A nanobody against the phosphohistidine phosphatase SixA

A proline in a surface loop is the landmark of this site on SixA, a phosphohistidine phosphatase from Actinomycetes. A helix leads into the loop and a strand leads out, and the nanobody (VHH) described here lies across all three. The structures and binding outcomes are all computer predictions, with nothing measured.

Target sequence: MSTSDPDSRLLLVMRHGKAESNAARIDRERRLTDRGRSQAQLVGEYLRSQGVKLARVLVSDAARTRETWEHVAAQMPGLDAEVTFHEEIYAGGPSEVLELLHGSEDRHPVVMVVGHEPTVASLVARLADEESDAGSIAQARIGLPTGAMGVLSGALDDWRELREGSLTLHTIVRP

Starting binder: EVQLVESGGGVVQPGGSLRLSCVASRITLSSYHMAWYRQTPGNQRDWLATIFTDGSTYYADSVKGRFTVSRDNAKNTVYLQMNSLRPEDTALYYCRDIAGYYWGQGTLVTVSS

Structure prediction before any mutation:
Amino acid sequence: MSTSDPDSRLLLVMRHGKAESNAARIDRERRLTDRGRSQAQLVGEYLRSQGVKLARVLVSDAARTRETWEHVAAQMPGLDAEVTFHEEIYAGGPSEVLELLHGSEDRHPVVMVVGHEPTVASLVARLADEESDAGSIAQARIGLPTGAMGVLSGALDDWRELREGSLTLHTIVRP
Amino acid sequence: EVQLVESGGGVVQPGGSLRLSCVASRITLSSYHMAWYRQTPGNQRDWLATIFTDGSTYYADSVKGRFTVSRDNAKNTVYLQMNSLRPEDTALYYCRDIAGYYWGQGTLVTVSS
């Protein structure tokens, strides 16, 4: 799913894949399970099959989100995106992610976020407009399963216009 | 600390060839999918070629047939062989793992008569 309209923006919001639950580990260092890696691979395959041209990728600075992104990226041999890693996505909430997104530029028509619950579901639900898919909104209000990705788009003149209700939530991809 | 260091850039006439190298320290490149990019005047970034850990390769249409990416695991090095160079190939060339964990400062290639 890619944009061909110069004013159209595409936002992809993904929760990391299934992670190990070993309580003896430092939370930031928890890694993906085999299932979590497979979930990330399936999302990457989906993005490739849809012809998505990622331009900017914001990844939470935790092991499980970095590993999720690694496995998504491995499915996209022509990836030409600005990829950055952010403590704010790990430690903050939806407002911190929104602030990062406001830093996106015209050369970034397609932006992806890899983050955590409850932040990613809250962000998706907050951004969704009245034209959004009702089933997907209901899912976002419950929470995103591991590896799930919300797909949002809208006609924004500028990423700084991104605000509550400013994008249409089309679907939540579940690997 | 991890470093990727590109080398092999320089000034070459149109139709010439150059071989760029990307050498890593403190990581094993064979464990990473690696790619070459260039940044042209005006700050436009272009993906050029990717080499996966299994050795499979992919190329942008603009360089297919002229550029070849390869890997020497014993030397912890990824190469970009550039043939039939044109003035529009003038750019800063750099390597990066495809996920964006590591990248180098780049090596300058100037194609000019």

Residues are numbered sequentially along each chain, without an antibody numbering scheme. The proline is target P77, and it is met by W47 from the binder's framework and T50, F52 and Y58 from CDR2. Binder Y37 and R96 hydrogen-bond to the target backbone at L79 and A81, respectively, while binder H33, A99 and Y101 face the helix. Each step tries one mutation on the working design, meaning the best design so far.

The first step is I98Y, and this variant is predicted to bind the target far worse than the working design. Binder I98, in CDR3, only grazes target A73, M76 and L79, where the helix gives way to the loop. With tyrosine there, the model cannot place the binder reliably. Light contact need not mean spare room, and the ring may be too bulky for this corner.

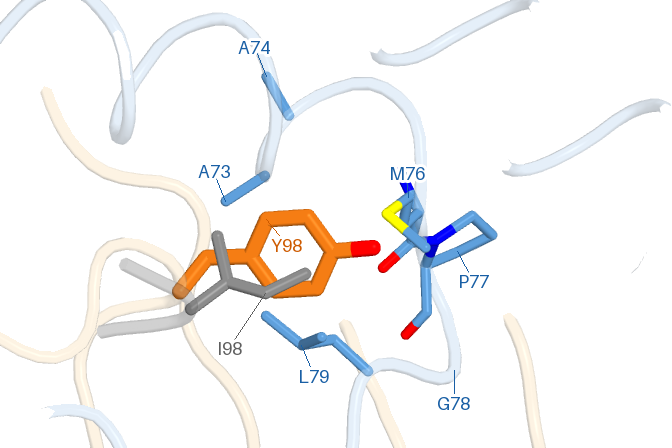
I98Y laid onto the earlier design's pose near target A73, M76, P77 and L79, with the old side chain gray, the new one orange and target residues blue. Each close-up shows one of several predicted models, with close polar atoms joined by dashes; the text counts only contacts that most of the models share.

F52H likely makes the binder looser than the working design. Binder F52 rests against target P77, a pairing that suits the nonpolar faces of both rings. Histidine is smaller and more polar, so it may cover the proline less well, although the variant's pose is too uncertain to show this.

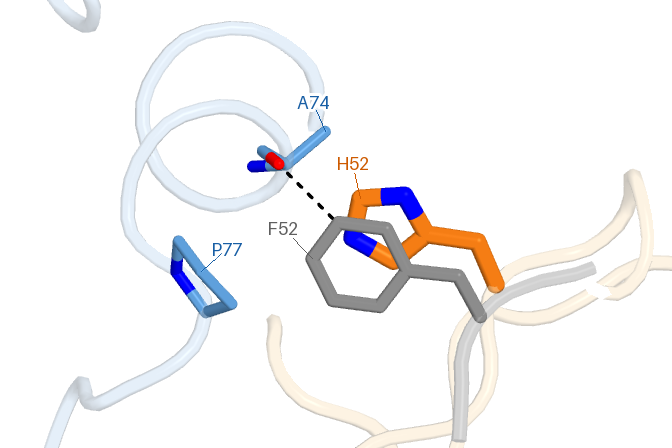
F52H beside target A74 and P77.

Predicted binding strength for Y101D is far lower than for the working design. Binder Y101, in CDR3, lies against target R66, E70 and F85 and hydrogen-bonds to the backbone of R66. The aspartate variant has no dependable pose. It gives up the broad ring and may bring a negative charge close to target E70, a cost that the nearby arginine would not necessarily offset.

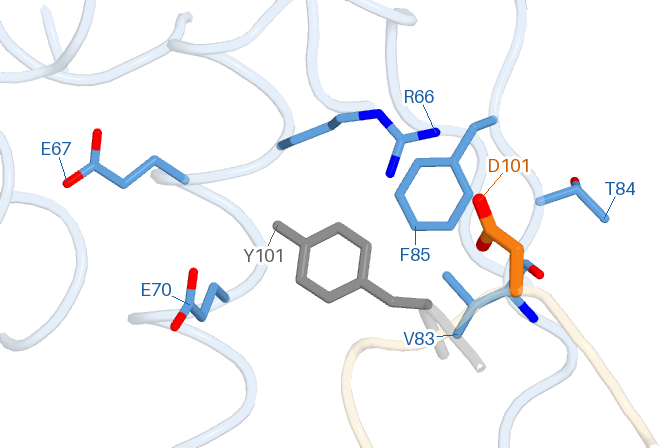
Y101D laid onto the earlier design's pose near target R66, E67, E70 and F85.

Y101V is expected to lower affinity for the target sharply. The model no longer settles on a binding arrangement. Valine is nonpolar but short, and it probably cannot span target R66, E70 and F85 as the tyrosine does.

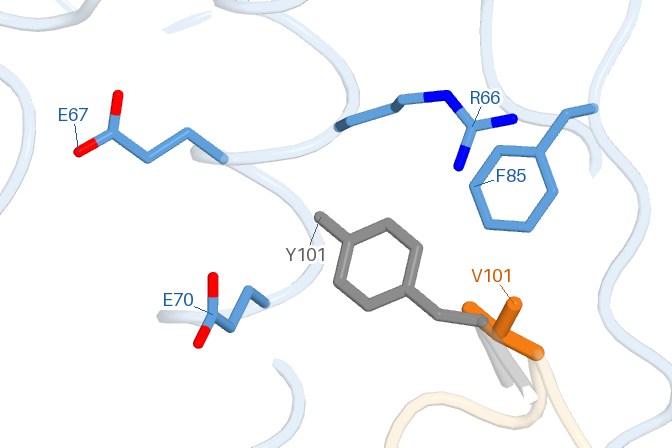
Y101V beside target R66, E67, E70 and F85.

With R96W, the modelled hold on the target is much looser than the working design's. Binder R96, in CDR3, donates a hydrogen bond to the backbone of target A81 in the strand. Tryptophan leaves the placement in doubt. Its rigid ring is plausibly a poor substitute for a long, flexible side chain that can bring a polar tip to a backbone oxygen.

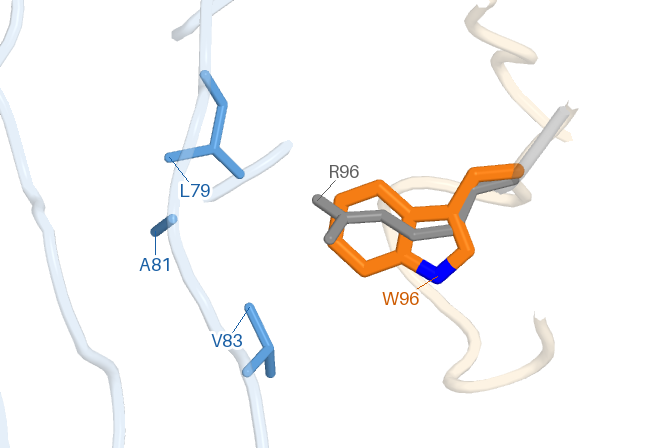
R96W laid onto the earlier design's pose near target L79, A81 and V83.

Versus the working design, Y101Q is predicted to bind about equally well. The glutamine only brushes target R66, E70 and F85, and the hydrogen bond to the R66 backbone is gone. These thinner contacts do not explain the level result, but it suggests that a ring is not strictly required here. The mutation is not kept, so the starting sequence remains the working design.

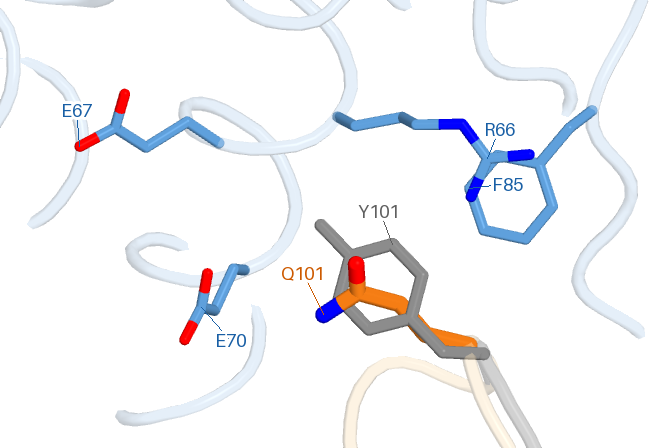
Y101Q beside target R66, E67, E70 and F85.

The Y58W variant comes out as a much worse binder in the prediction. Binder Y58 is another of the CDR2 rings in contact with target P77. Tryptophan is also aromatic, yet the model finds no convincing fit for it. The larger ring system may not sit comfortably among the other side chains gathered around the proline.

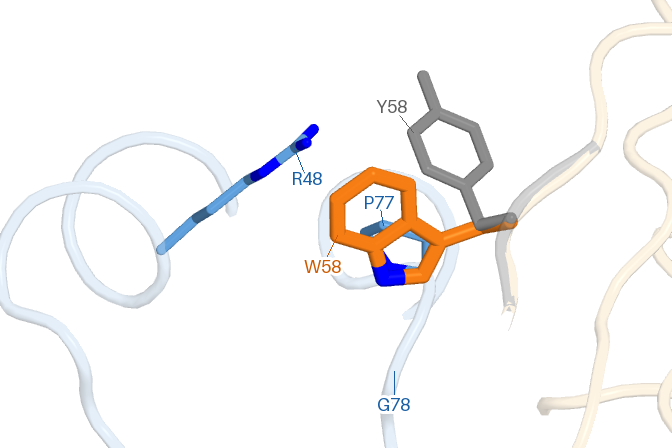
Y58W laid onto the earlier design's pose near target R48, P77 and G78.

Y101I likely makes the binder far looser than the working design. The tyrosine's contacts with target R66, E70 and F85 give way to an uncertain pose. Isoleucine, like valine, branches close to the backbone and has no flat face, which may make it the wrong shape for this patch despite its hydrophobicity.

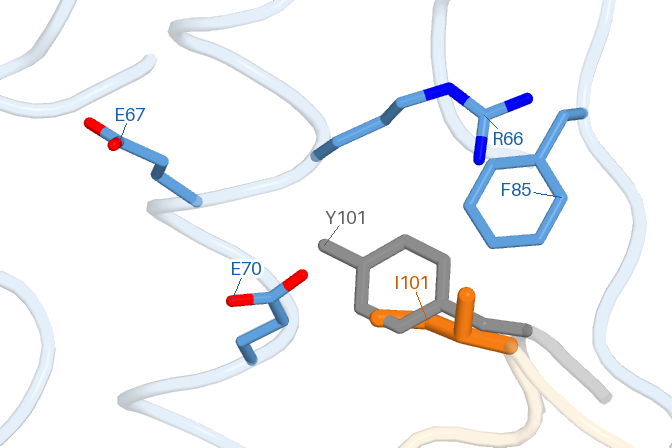
Y101I beside target R66, E67, E70 and F85.

For T50F, computed binding strength falls far below that of the working design. Binder T50 both touches target P77 and hydrogen-bonds to its backbone. Phenylalanine has no hydroxyl to offer and needs much more space, and the variant cannot be positioned with confidence. Either the lost bond or crowding could be responsible.

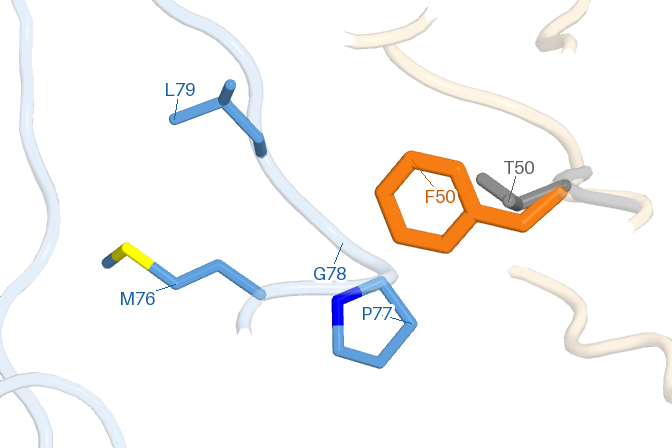
T50F laid onto the earlier design's pose near target M76, P77, G78 and L79.

I98M is expected to reduce affinity greatly. Methionine keeps the nonpolar character of the isoleucine that skims target A73, M76 and L79, but it yields no trustworthy pose. Such light starting contacts say little about why. The longer, more flexible chain may simply fit less well than a compact one.

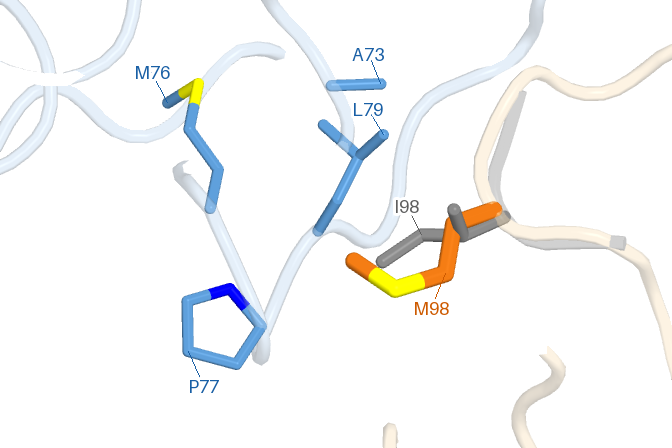
I98M beside target A73, M76, P77 and L79.

Judged against the working design, Y101F has a firmer predicted hold on the target. The phenylalanine still lies against target R66, E70 and F85, while the hydrogen bond to the R66 backbone disappears with the hydroxyl. A flat ring suits the nonpolar stretches of the arginine and glutamate side chains and the neighbouring aromatic residue. The hydroxyl may cost more to remove from water than its bond repays. Y101F is carried into the working design.

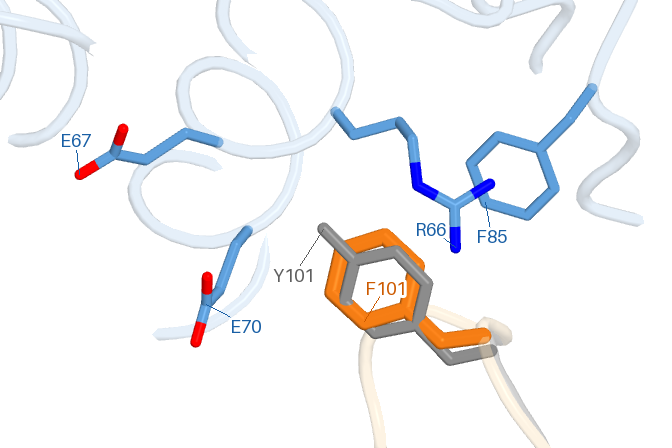
Y101F beside target R66, E67, E70 and F85.

Versus the working design, which now has F101, Y58I binds far worse in the model. The binder loses the tyrosine ring that meets target P77, and its placement becomes unreliable. Since both a larger aromatic and a smaller aliphatic residue fare badly, this position seems sensitive to the size and shape of what faces the proline.

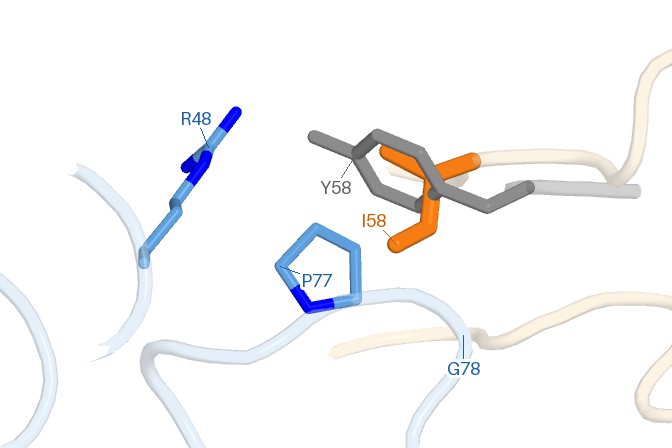
Y58I beside target R48, P77 and G78.

The A99M variant is predicted to bind the target far worse. Binder A99, in CDR3, sits close to the helix, hydrogen-bonding through its own backbone to target W69 and touching E70. No clear pose emerges with methionine. A backbone hydrogen bond needs a close approach, which a long side chain could obstruct.

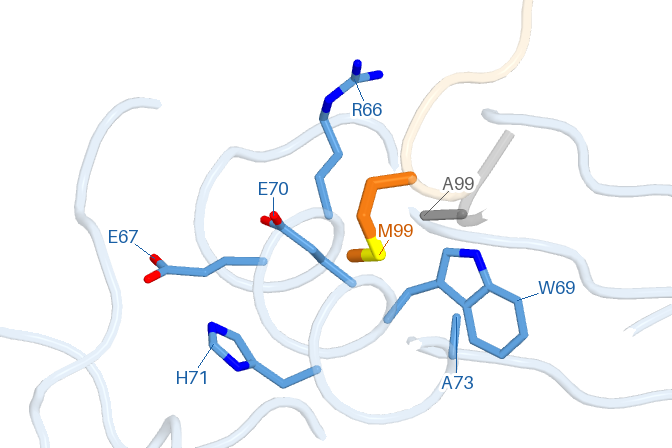
A99M laid onto the earlier design's pose near target W69, E70 and A73.

F101M likely leaves the binder much looser than the working design. The ring's contacts with target R66, E70 and F85 are replaced by a doubtful arrangement. Methionine has reach but lacks a broad, rigid face. Glutamine lacks one too and is tolerated in place of tyrosine, so shape can be only part of the explanation.

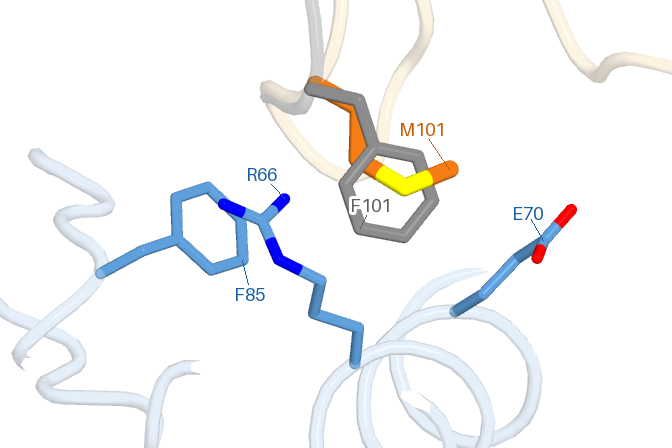
F101M beside target R66, E70 and F85.

Binding strength for A99W is computed to be far lower than for the working design. The largest side chain takes the place of an alanine tucked against target W69 and E70, and the model cannot seat the binder securely. As with methionine, the likely difficulty is a lack of room beside the helix.

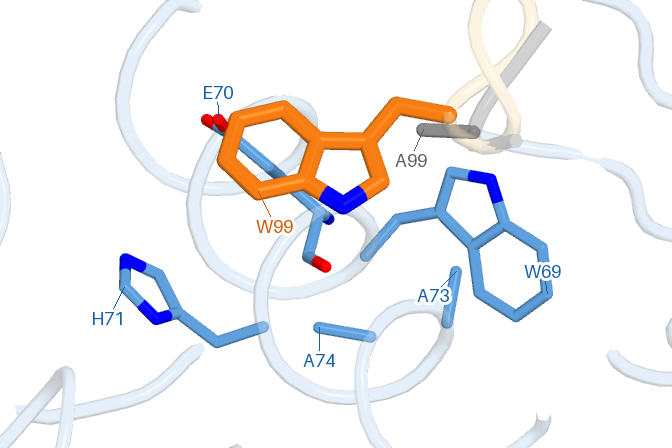
A99W laid onto the earlier design's pose near target W69, E70, A73 and A74.

A99N is expected to cause a large drop in affinity. Asparagine is smaller than methionine or tryptophan and can form hydrogen bonds, but it also gives no reliable pose in place of the alanine's contacts with target W69 and E70. All three substitutes are larger than alanine, which points to size more than polarity.

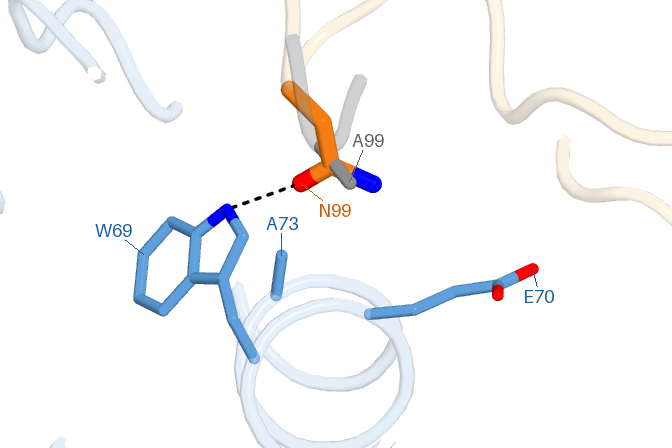
A99N beside target W69, E70 and A73.

With I98L, the predicted hold on the target is much firmer than the working design's. In the working design, binder I98 contacts target P77 and L79, whereas leucine keeps the contact with P77 alone. Elsewhere, binder Y37 picks up contact with target D80, as in the starting model, and binder A99 loses contact with target E70. These shifts do not obviously account for so large a gain. Leucine has the same volume as isoleucine but branches farther from the backbone, which may let CDR3 settle more comfortably against the loop. I98L joins Y101F in the working design.

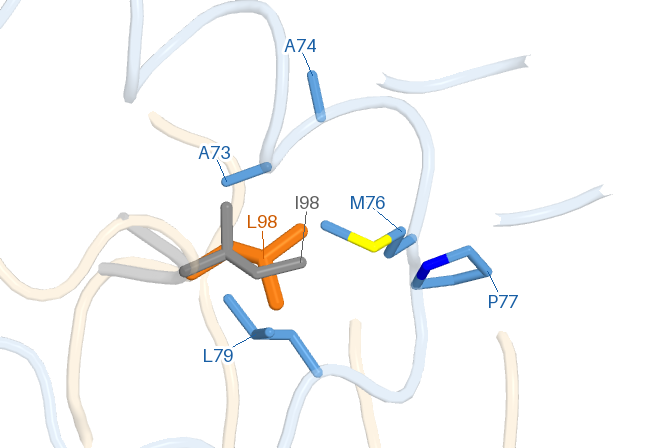
I98L beside target A73, M76, P77 and L79.

Versus this working design, L98F is predicted to bind far worse. The leucine's contact with target P77 gives way to a pose the model cannot pin down. Although rings meet the proline from CDR2, both phenylalanine and tyrosine fare badly at position 98, suggesting that this approach has room only for something more compact.

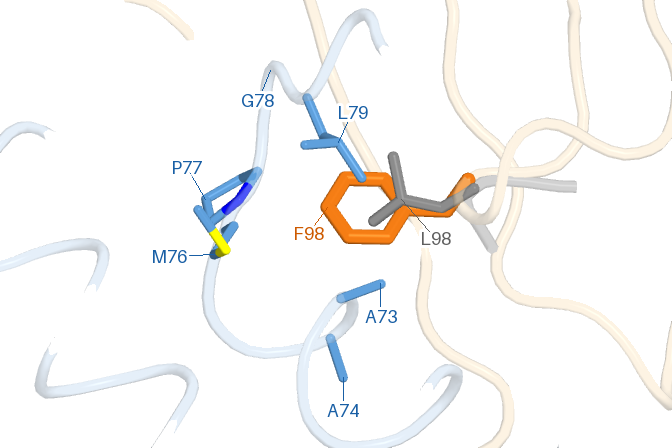
L98F beside target A73, M76, P77 and L79.

The best design overall is I98L+Y101F, which has a confidently modelled interface and is predicted to bind far better than the start.

Final binder: EVQLVESGGGVVQPGGSLRLSCVASRITLSSYHMAWYRQTPGNQRDWLATIFTDGSTYYADSVKGRFTVSRDNAKNTVYLQMNSLRPEDTALYYCRDLAGFYWGQGTLVTVSS

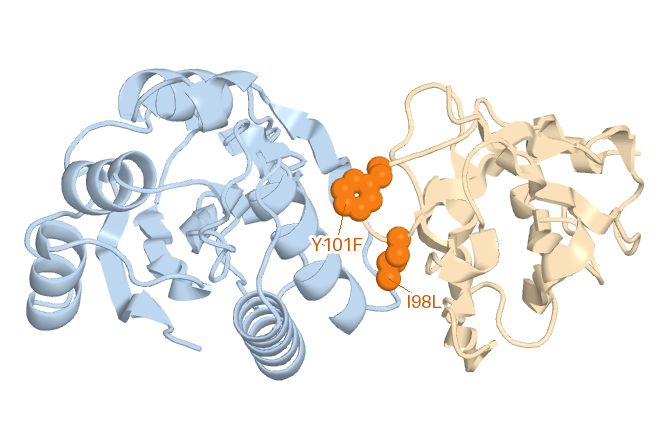
The whole final complex, with the target pale blue, the binder pale orange and the side chains of I98L+Y101F as orange spheres.

The predictions favor a binder that surrounds target P77 with closely fitted side chains. Binder W47, F52, Y58 and L98 supply the nonpolar cover, while W47 and the small, polar T50 hydrogen-bond to the proline's backbone. Position 98 does best with leucine, ahead of isoleucine, methionine or an aromatic ring.

Along the helix, the predictions favor alanine at binder position 99, where the backbone bonds to target W69, and phenylalanine at 101, spread over target R66, E70 and F85. Tyrosine and glutamine are lesser options at 101.

Toward the strand, the favored contacts are polar. Binder R96 bonds to the backbone of target A81 and binder Y37 to that of L79. In the final model, binder R45 also forms a salt bridge with target D80, bonds to the A81 backbone and touches E82. No step mutates binder H33, Y37, R45 or W47, so their importance is inferred from contacts alone.

The predictions argue against added bulk at binder positions 50, 58, 98 and 99, against trading the rings at 52 and 58 for histidine and isoleucine, respectively, and against tryptophan at 96. They also disfavor aspartate, valine, isoleucine and methionine at 101. On this site, the modelled gains come from small adjustments of shape and polarity that add no bulk.